# Tuning a minibinder against a DUF3052 protein

The target is a DUF3052 domain-containing protein. Its binding site combines a strand, a neighboring helix and nearby loops, with hydrophobic side chains bordered by charged ones.

Target sequence: MAERPVAQKLLVKEGDVLHLDGATPELAALLQPLPSGVTEGPAAGASVAVVFVRTRAELLERFGAELPALGAARAVWFVYPKGNRADLNRDTIIQEAGAFGWRPISNVSVDDVWSAVRVRPLTDADAPIG

The starting design, a helical minibinder of 91 residues: QTEEERDRMAEFIFYFRRYYNYMRRYFLENAGVSEAEIEEMAAALAELDEDYDPDDNNGNVSPETKRFLRRFYRRYYPYFLRFLRYYLARQ

Structure prediction before any mutation:
Amino acid sequence: MAERPVAQKLLVKEGDVLHLDGATPELAALLQPLPSGVTEGPAAGASVAVVFVRTRAELLERFGAELPALGAARAVWFVYPKGNRADLNRDTIIQEAGAFGWRPISNVSVDDVWSAVRVRPLTDADAPIG
Amino acid sequence: QTEEERDRMAEFIFYFRRYYNYMRRYFLENAGVSEAEIEEMAAALAELDEDYDPDDNNGNVSPETKRFLRRFYRRYYPYFLRFLRYYLARQ
Repeated sequence: MAERPVAQKLLVKEGDVLHLDGATPELAALLQPLPSGVTEGPAAGASVAVVFVRTRAELLERFGAELPALGAARAVWFVYPKGNRADLNRDTIIQEAGAFGWRPISNVSVDDVWSAVRVRPLTDADAPIG
Repeated sequence: QTEEERDRMAEFIFYFRRYYNYMRRYFLENAGVSEAEIEEMAAALAELDEDYDPDDNNGNVSPETKRFLRRFYRRYYPYFLRFLRYYLARQ
């Protein structure tokens, strides 16, 4: 059975503005083919954001740099290397995102090397300390 | 509406898979779920692919399992919100 296209797994739709960060041309090609009418743009105004990170330090830097403008995006993804590395894995993202006001809510496999975690902004109903 | 429900159900499954033992204990103690129902949930979670999509347009999940997950989500989602507030805030 053929797997879904990566862009479909990442919820990219016709006409979306895609914000793409941290990607070499080779990494950006992983998202091809894109739906028709998709254009690339800045984080502010993006429909979908895809941010590649490779280390915990890079994750934290990109959380700070990218997330403040992404609150209205329909889907925000952080793409990270598989292998459950000690410094960066799904649990790292779960543990660190809350300090920036966001929460992981799903994950997909991009390919044999890369996974993606979707995050959304915290709401007032979300788990406050105390 | 449908996208929001999809996202919430995906979130519920994502955390249940990750924190299964904590959520199992919490739901048995606080939500009135039975041991049999939890065993059904464990079986349902084991059927899911890594890339679980609540709509599952590729047909990777049996109709029976889809019906169970939706019913379980609808009944227990409020308790999951309390679990997130209570348990994960403590970690």

All structures here are predicted, and each outcome reflects a computed assessment of the interface rather than a measurement. Every trial is built on the best design so far, called the baseline, and compared with it.

## The first helix, the long loop and their surroundings

Trial 1 changes glutamate 29 to arginine in the binder's second helix, where Glu29 has no lasting contact with the target. The calculation disfavors it. Arg29 makes no lasting contact either, so the interface offers no explanation.

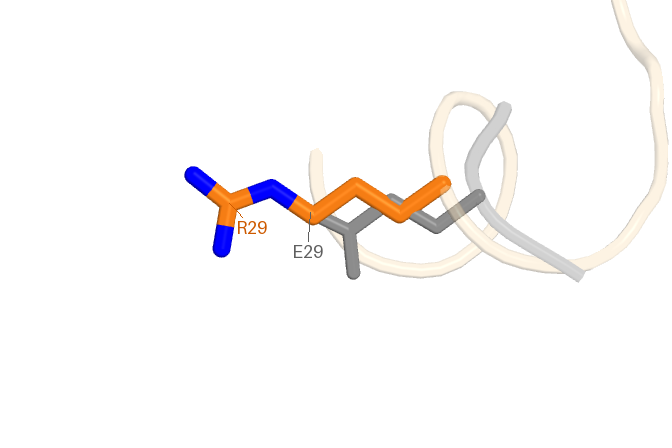
Glutamate 29 to arginine, with no target residue near enough to draw; close-ups show old side chains in gray, new ones in orange and target residues in blue. In every panel, a dashed line is a polar contact in that particular model; the text goes by what most predictions agree on, which may be fewer bonds.

In the binder's long loop, Asp51 forms a salt bridge with target Lys9, rests against Val108 and Ser109, and hydrogen bonds to the Ser109 backbone. Trial 2 changes aspartate 51 to glutamine, and is disfavored. The binder shifts, and Gln51 keeps none of these contacts. A longer, neutral side chain probably cannot replace a short carboxylate that serves both a lysine and a backbone group.

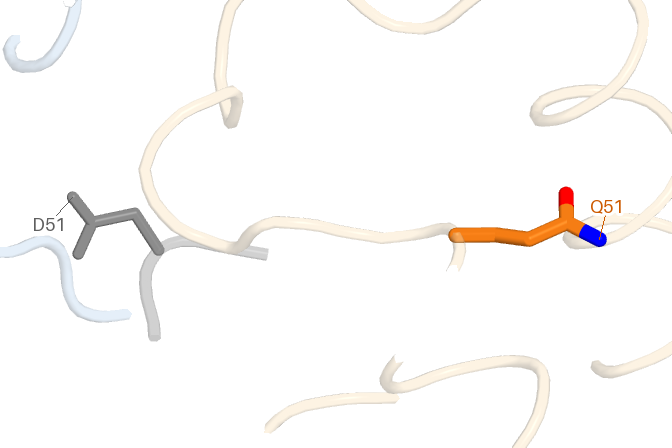
Aspartate 51 to glutamine, with the old binder overlaid on the new pose and no target residue within drawing range.

Trial 3 changes alanine 10 to glutamine in the first helix, where Ala10 grazes target Ile105 and Ser106. The calculation is essentially indifferent, and alanine stays. Gln10 lies against target Ser106 and hydrogen bonds to Arg118, while binder Asn60 meets target Met1. Added contacts need not improve a design.

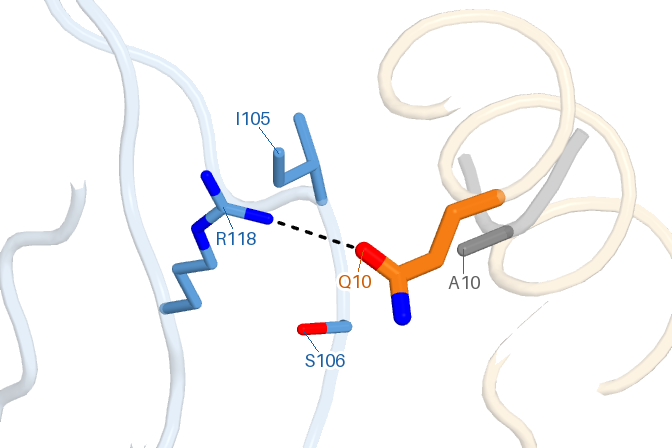
Alanine 10 to glutamine, beside target Ile105, Ser106 and Arg118.

Trial 4 combines phenylalanine 14 to aspartate, aspartate 51 to serine and arginine 85 to alanine. Phe14 sits against target Arg90, Ile94 and the strand from Pro104 to Asn107; Asp51 holds target Lys9; Arg85 touches target Ala127 and bonds to the Ala125 backbone. The set is strongly disfavored, and the binder cannot be placed reliably. Putting a charge on a hydrophobic patch is a plausible cause, though the effects cannot be separated.

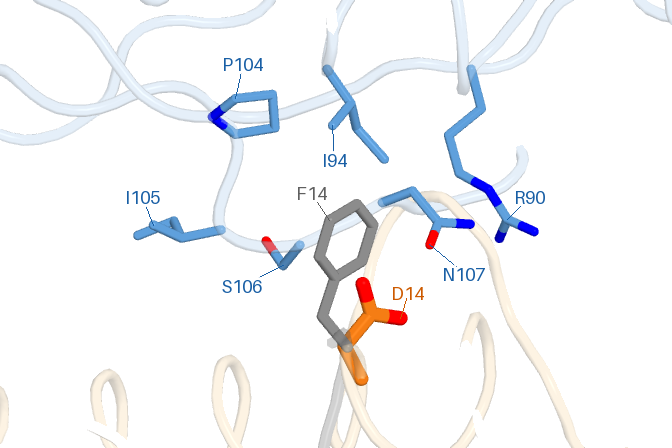
Phenylalanine 14 to aspartate, overlaid on the earlier pose, with target Arg90, Ile94 and Pro104 through Asn107.

Binder Glu50 only brushes target Asn107, Ser109 and Ser115. Changing glutamate 50 to tyrosine in trial 5 is disfavored by the calculation. Tyr50 merely skims target Asn107 and Val108, so the ring apparently finds little to pack against.

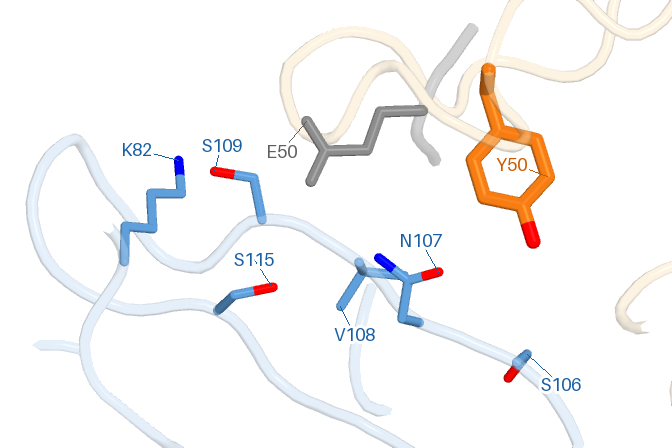
Glutamate 50 to tyrosine, near target Lys82, Ser106 through Ser109, and Ser115.

Trial 6 changes glutamate 3 to serine, glutamate 11 to alanine and asparagine 60 to aspartate. Glu3 grazes target Lys13 and Arg74, and Asn60 grazes target Met1. Glu11 forms salt bridges with target Arg103 and Arg120, and meets Ile105 through packing and a hydrogen bond between backbones. The calculation favors the combination, which becomes the baseline.

Ala11 rests on target Arg103, while Ser3 and Asp60 have no stable partners. The binder shifts: its Asp7 trades target Arg118 for Arg120, and its Ala10 settles on target Ile105, although Phe14 leaves target Arg90 and Tyr15 leaves target Arg103. A smaller residue 11 may let the helix seat differently, but no single change can be credited.

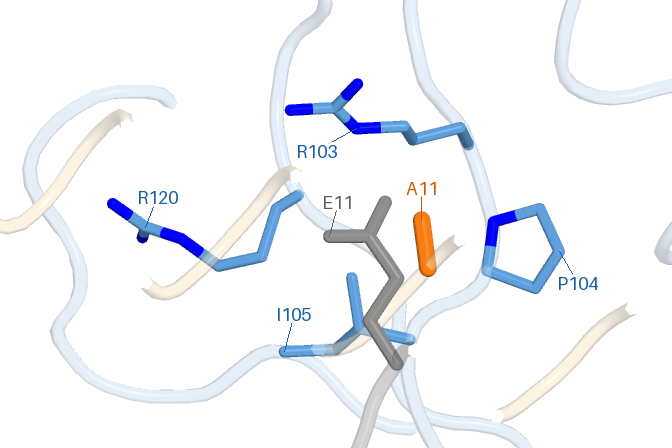
Glutamate 11 to alanine, with target Arg103, Pro104, Ile105 and Arg120.

Trial 7 changes asparagine 57 to glutamate, at a loop position with no persistent target contact. This is favored and joins the baseline. Glu57 lightly touches target Lys13, and binder Arg18 gains packing against target Ile94. Attraction to the lysine may contribute, although no salt bridge appears.

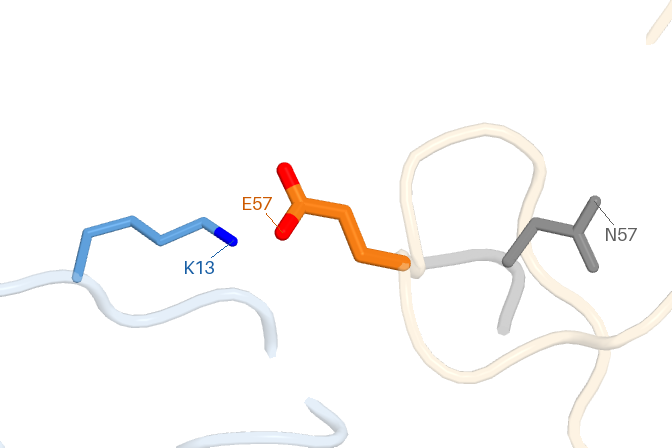
Asparagine 57 to glutamate beside target Lys13, with the old binder overlaid on the new pose.

## The central patch and its neighbors

Binder Phe14 now lies on target Ile94, Pro104, Ile105 and Ser106. Trial 8 changes phenylalanine 14 to histidine. The calculation strongly disfavors it and finds no dependable binding arrangement. Histidine is aromatic but smaller and more polar, which suggests that this patch needs a hydrophobic partner, consistent with the aspartate in trial 4.

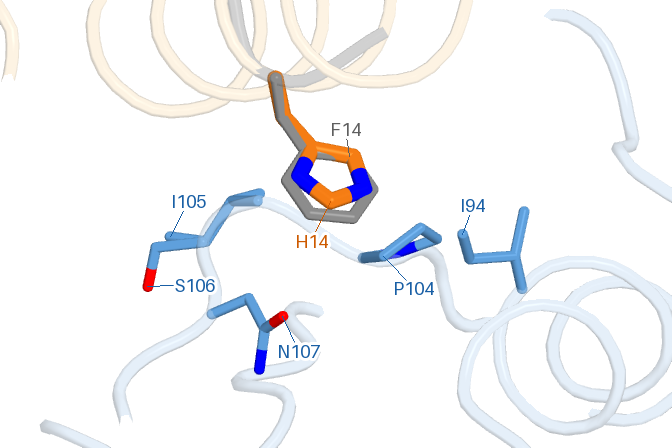
Phenylalanine 14 to histidine, overlaid on the earlier pose, with target Ile94 and Pro104 through Asn107.

Trial 9 changes alanine 11 to glutamate, glutamate 57 to asparagine and aspartate 60 to asparagine. Ala11 touches target Arg103, Glu57 grazes target Lys13, and Asp60 has no regular partner. Restoring these starting residues is heavily disfavored. The binder shifts, with Glu11 regaining target Ile105 and Arg120, Asp7 returning to target Arg118, and Ala10 losing its packing. Only Ser3 still differs from the start, so it seems unable to account for the earlier gains alone.

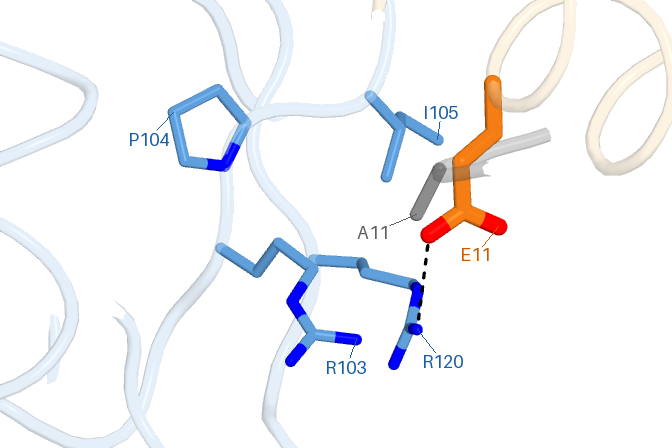
Alanine 11 to glutamate, with target Arg103, Pro104, Ile105 and Arg120.

Trial 10 brings together serine 3 to tryptophan, arginine 18 to valine and aspartate 51 to leucine. Ser3 now brushes target Arg120; Arg18 lies along target Arg90 and Ile94 and pairs with Asp91; Asp51 holds target Lys9, Val108 and Ser109. The variant is disfavored by a wide margin, and its placement is uncertain. Neither valine nor leucine can form a salt bridge, which may explain much of the loss.

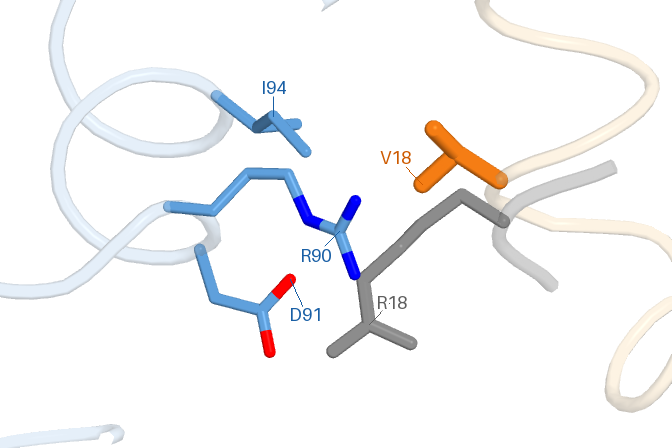
Arginine 18 to valine, overlaid on the earlier pose, with target Arg90, Asp91 and Ile94.

## The fourth helix and the rim

Trial 11 changes leucine 81 to phenylalanine in the fourth helix, where Leu81 just reaches target Ala127. The calculation has no clear preference, so leucine remains. Phe81 covers target Ala125, Asp126 and Ala127, but binder Tyr77 loses its hydrogen bond to target Arg103. The gain and loss may cancel.

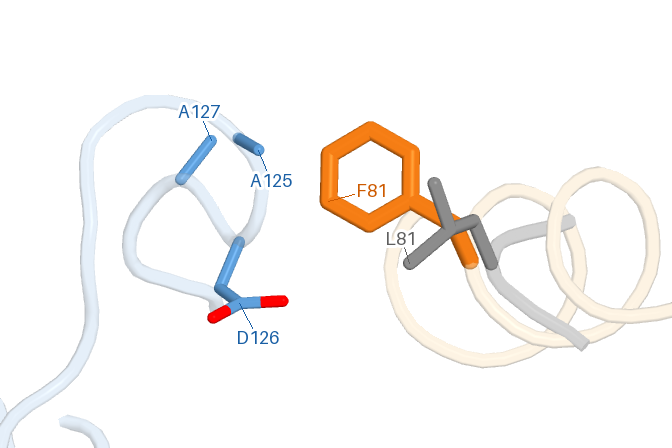
Leucine 81 to phenylalanine, beside target Ala125, Asp126 and Ala127.

In trial 12 the changes are aspartate 7 to glutamate, glutamate 50 to asparagine and asparagine 58 to glutamate. Asp7 pairs with target Arg120, Glu50 skims target Asn107, and Asn58 rests on target Arg4. Together they are strongly disfavored. Glu7 keeps the salt bridge and Asn50 stays peripheral, but Glu58 only grazes target Arg4 and Gln8, and binder Arg18 leaves target Ile94. Looser packing may be responsible, though its source is not isolated.

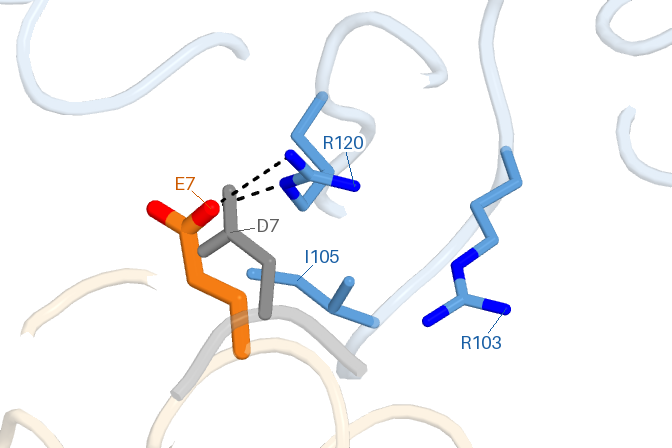
Aspartate 7 to glutamate, with target Arg103, Ile105 and Arg120.

Trial 13 changes tyrosine 15 to isoleucine, asparagine 58 to phenylalanine and leucine 81 to valine. Tyr15 lies against target Ile94 and Pro104, Asn58 against target Arg4, and Leu81 near target Ala127. The calculation heavily disfavors the set and yields no trustworthy complex. One possibility is that branched isoleucine cannot cover the surface occupied by the flat tyrosine ring.

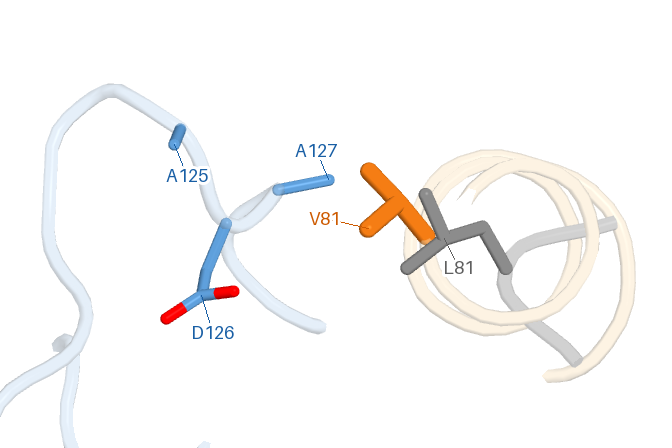
Leucine 81 to valine, beside target Ala125, Asp126 and Ala127.

Trial 14 changes glutamate 50 to aspartate, shortening a side chain that only skims target Asn107. It is strongly disfavored. Asp50 keeps that faint contact, but binder Asp51 now lies near the like-charged target Glu3. Farther away, binder Ala11 and Tyr77 lose target Arg103, and Arg18 loses target Ile94. Since tyrosine also fares worse here, as does the set containing asparagine, Glu50 may help shape the loop in a way that charge alone cannot.

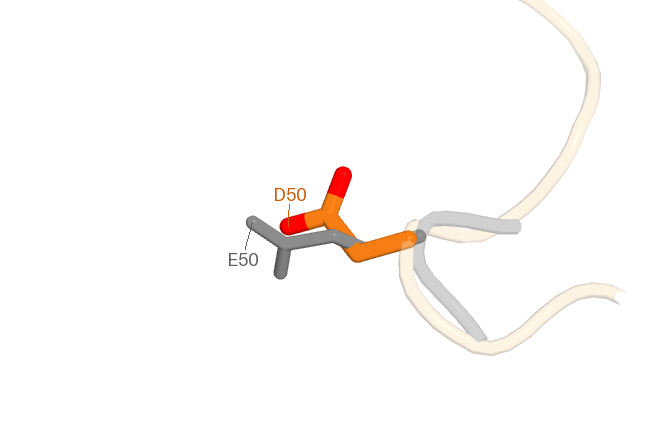
Glutamate 50 to aspartate, with no target residue close enough to show.

## Along the target's strand and its charged borders

Trial 15 changes alanine 10 to glutamine again, now with Ala10 seated on target Ile105. This time the calculation strongly disfavors it, leaving the binder's position unresolved. The shifted helix probably lacks the room that glutamine had in trial 3. A change tolerated in one background needs retesting in another.

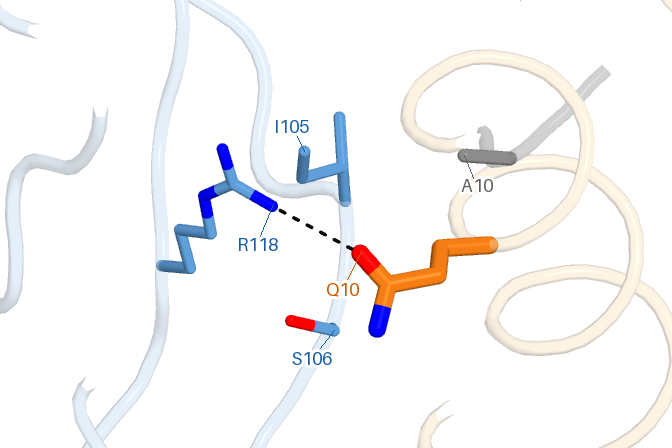
Alanine 10 to glutamine, with target Ile105, Ser106 and Arg118.

Trial 16 combines aspartate 7 to glutamate, tyrosine 19 to phenylalanine and aspartate 53 to isoleucine. Asp7 pairs with target Arg120; Tyr19 hydrogen bonds to target Asp91 and touches Ile94; Asp53 hydrogen bonds to target Ser106 and pairs with Arg118. The result is strongly disfavored, with no reliable placement. Removing the tyrosine hydroxyl and the Asp53 carboxylate plausibly costs their polar contacts, though Glu7 may also contribute.

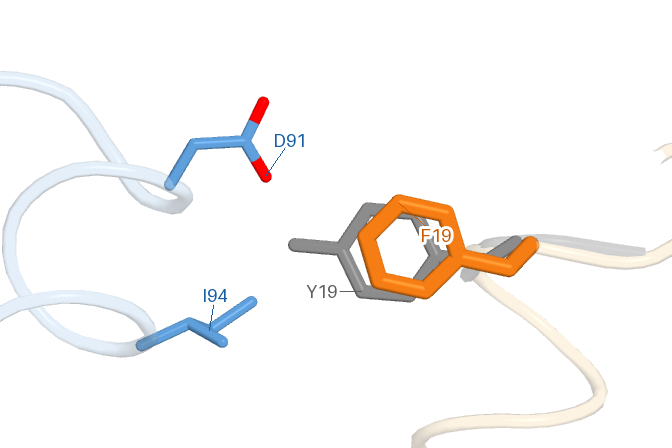
Tyrosine 19 to phenylalanine, overlaid on the earlier pose, with target Asp91 and Ile94.

Trial 17 changes arginine 8 to glutamate, alanine 10 to lysine and glutamate 39 to alanine. Arg8 pairs with target Asp126 near the like-charged Arg103, Ala10 rests on target Ile105, and Glu39 in the third helix has no lasting target contact. The calculation sharply disfavors this variant and cannot settle on a complex. Glu8 could repel target Asp126, and Lys10 could crowd the strand.

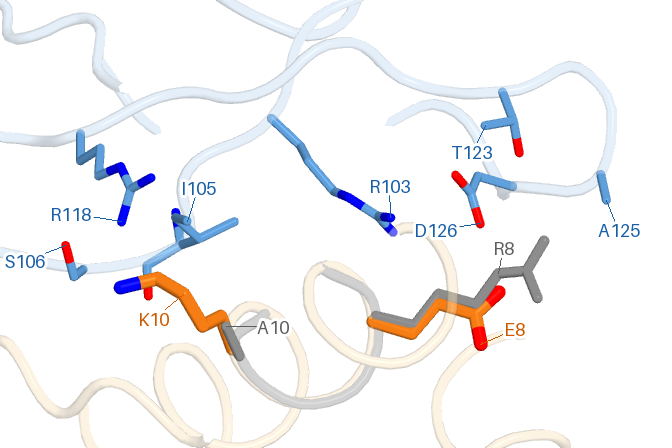
Arginine 8 to glutamate and alanine 10 to lysine, overlaid on the earlier pose, with target residues including Arg103, Ile105, Arg118 and Asp126.

Trial 18 changes aspartate 51 to phenylalanine, at the loop's contact with target Lys9, Val108 and Ser109. It is strongly disfavored, and no credible arrangement emerges. The ring can supply neither the salt bridge nor the hydrogen bond. Every replacement tried here removes the carboxylate, which is the likely common problem.

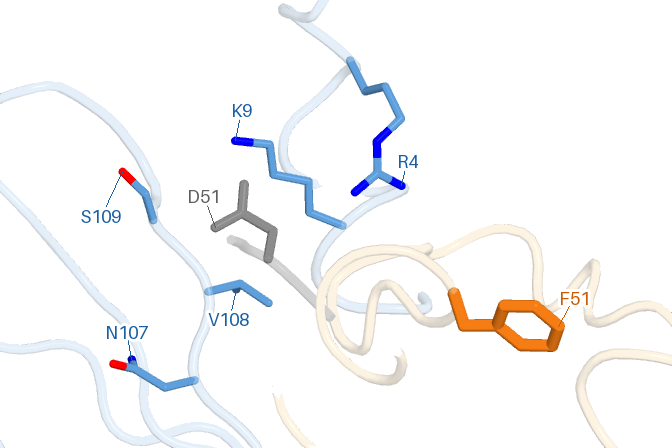
Aspartate 51 to phenylalanine, overlaid on the earlier pose, with target Arg4, Lys9 and Asn107 through Ser109.

## The whole interface

The best design is the baseline from trial 7, which the calculation strongly favors over the start. It carries glutamate 3 to serine, glutamate 11 to alanine, asparagine 57 to glutamate and asparagine 60 to aspartate.

Final sequence: QTSEERDRMAAFIFYFRRYYNYMRRYFLENAGVSEAEIEEMAAALAELDEDYDPDDENGDVSPETKRFLRRFYRRYYPYFLRFLRYYLARQ

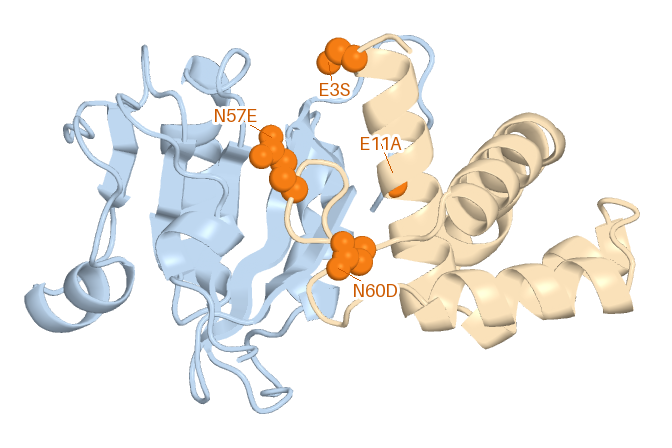
The final complex, with the target in pale blue, the binder in pale orange and side chains that differ from the start as orange spheres.

The predictions favor a binder helix that lays aromatic rings, Phe14 and Tyr15, over target Ile94 and Pro104, with small residues, Ala10 and Ala11, facing target Ile105 and Arg103. Around this center they favor complementary polar groups. Binder Asp7, Asp51 and Asp56 pair with target Arg120, Lys9 and Arg4 respectively, binder Asp53 and Asp55 share target Arg118, and Glu57 lies near target Lys13. The target's Asp91 takes binder Arg18 and Tyr19, while its Asp126 takes binder Arg8 and Tyr77.

Single changes give the clearest support for binder Ala10, Phe14, Glu50, Asp51 and Glu57; the other preferences rest on combined changes or modelled contacts. The predictions argue against a polar residue at position 14, bulk at position 10 once it is seated on the strand, losing the carboxylate at 51, and replacing Glu50, even with another acid.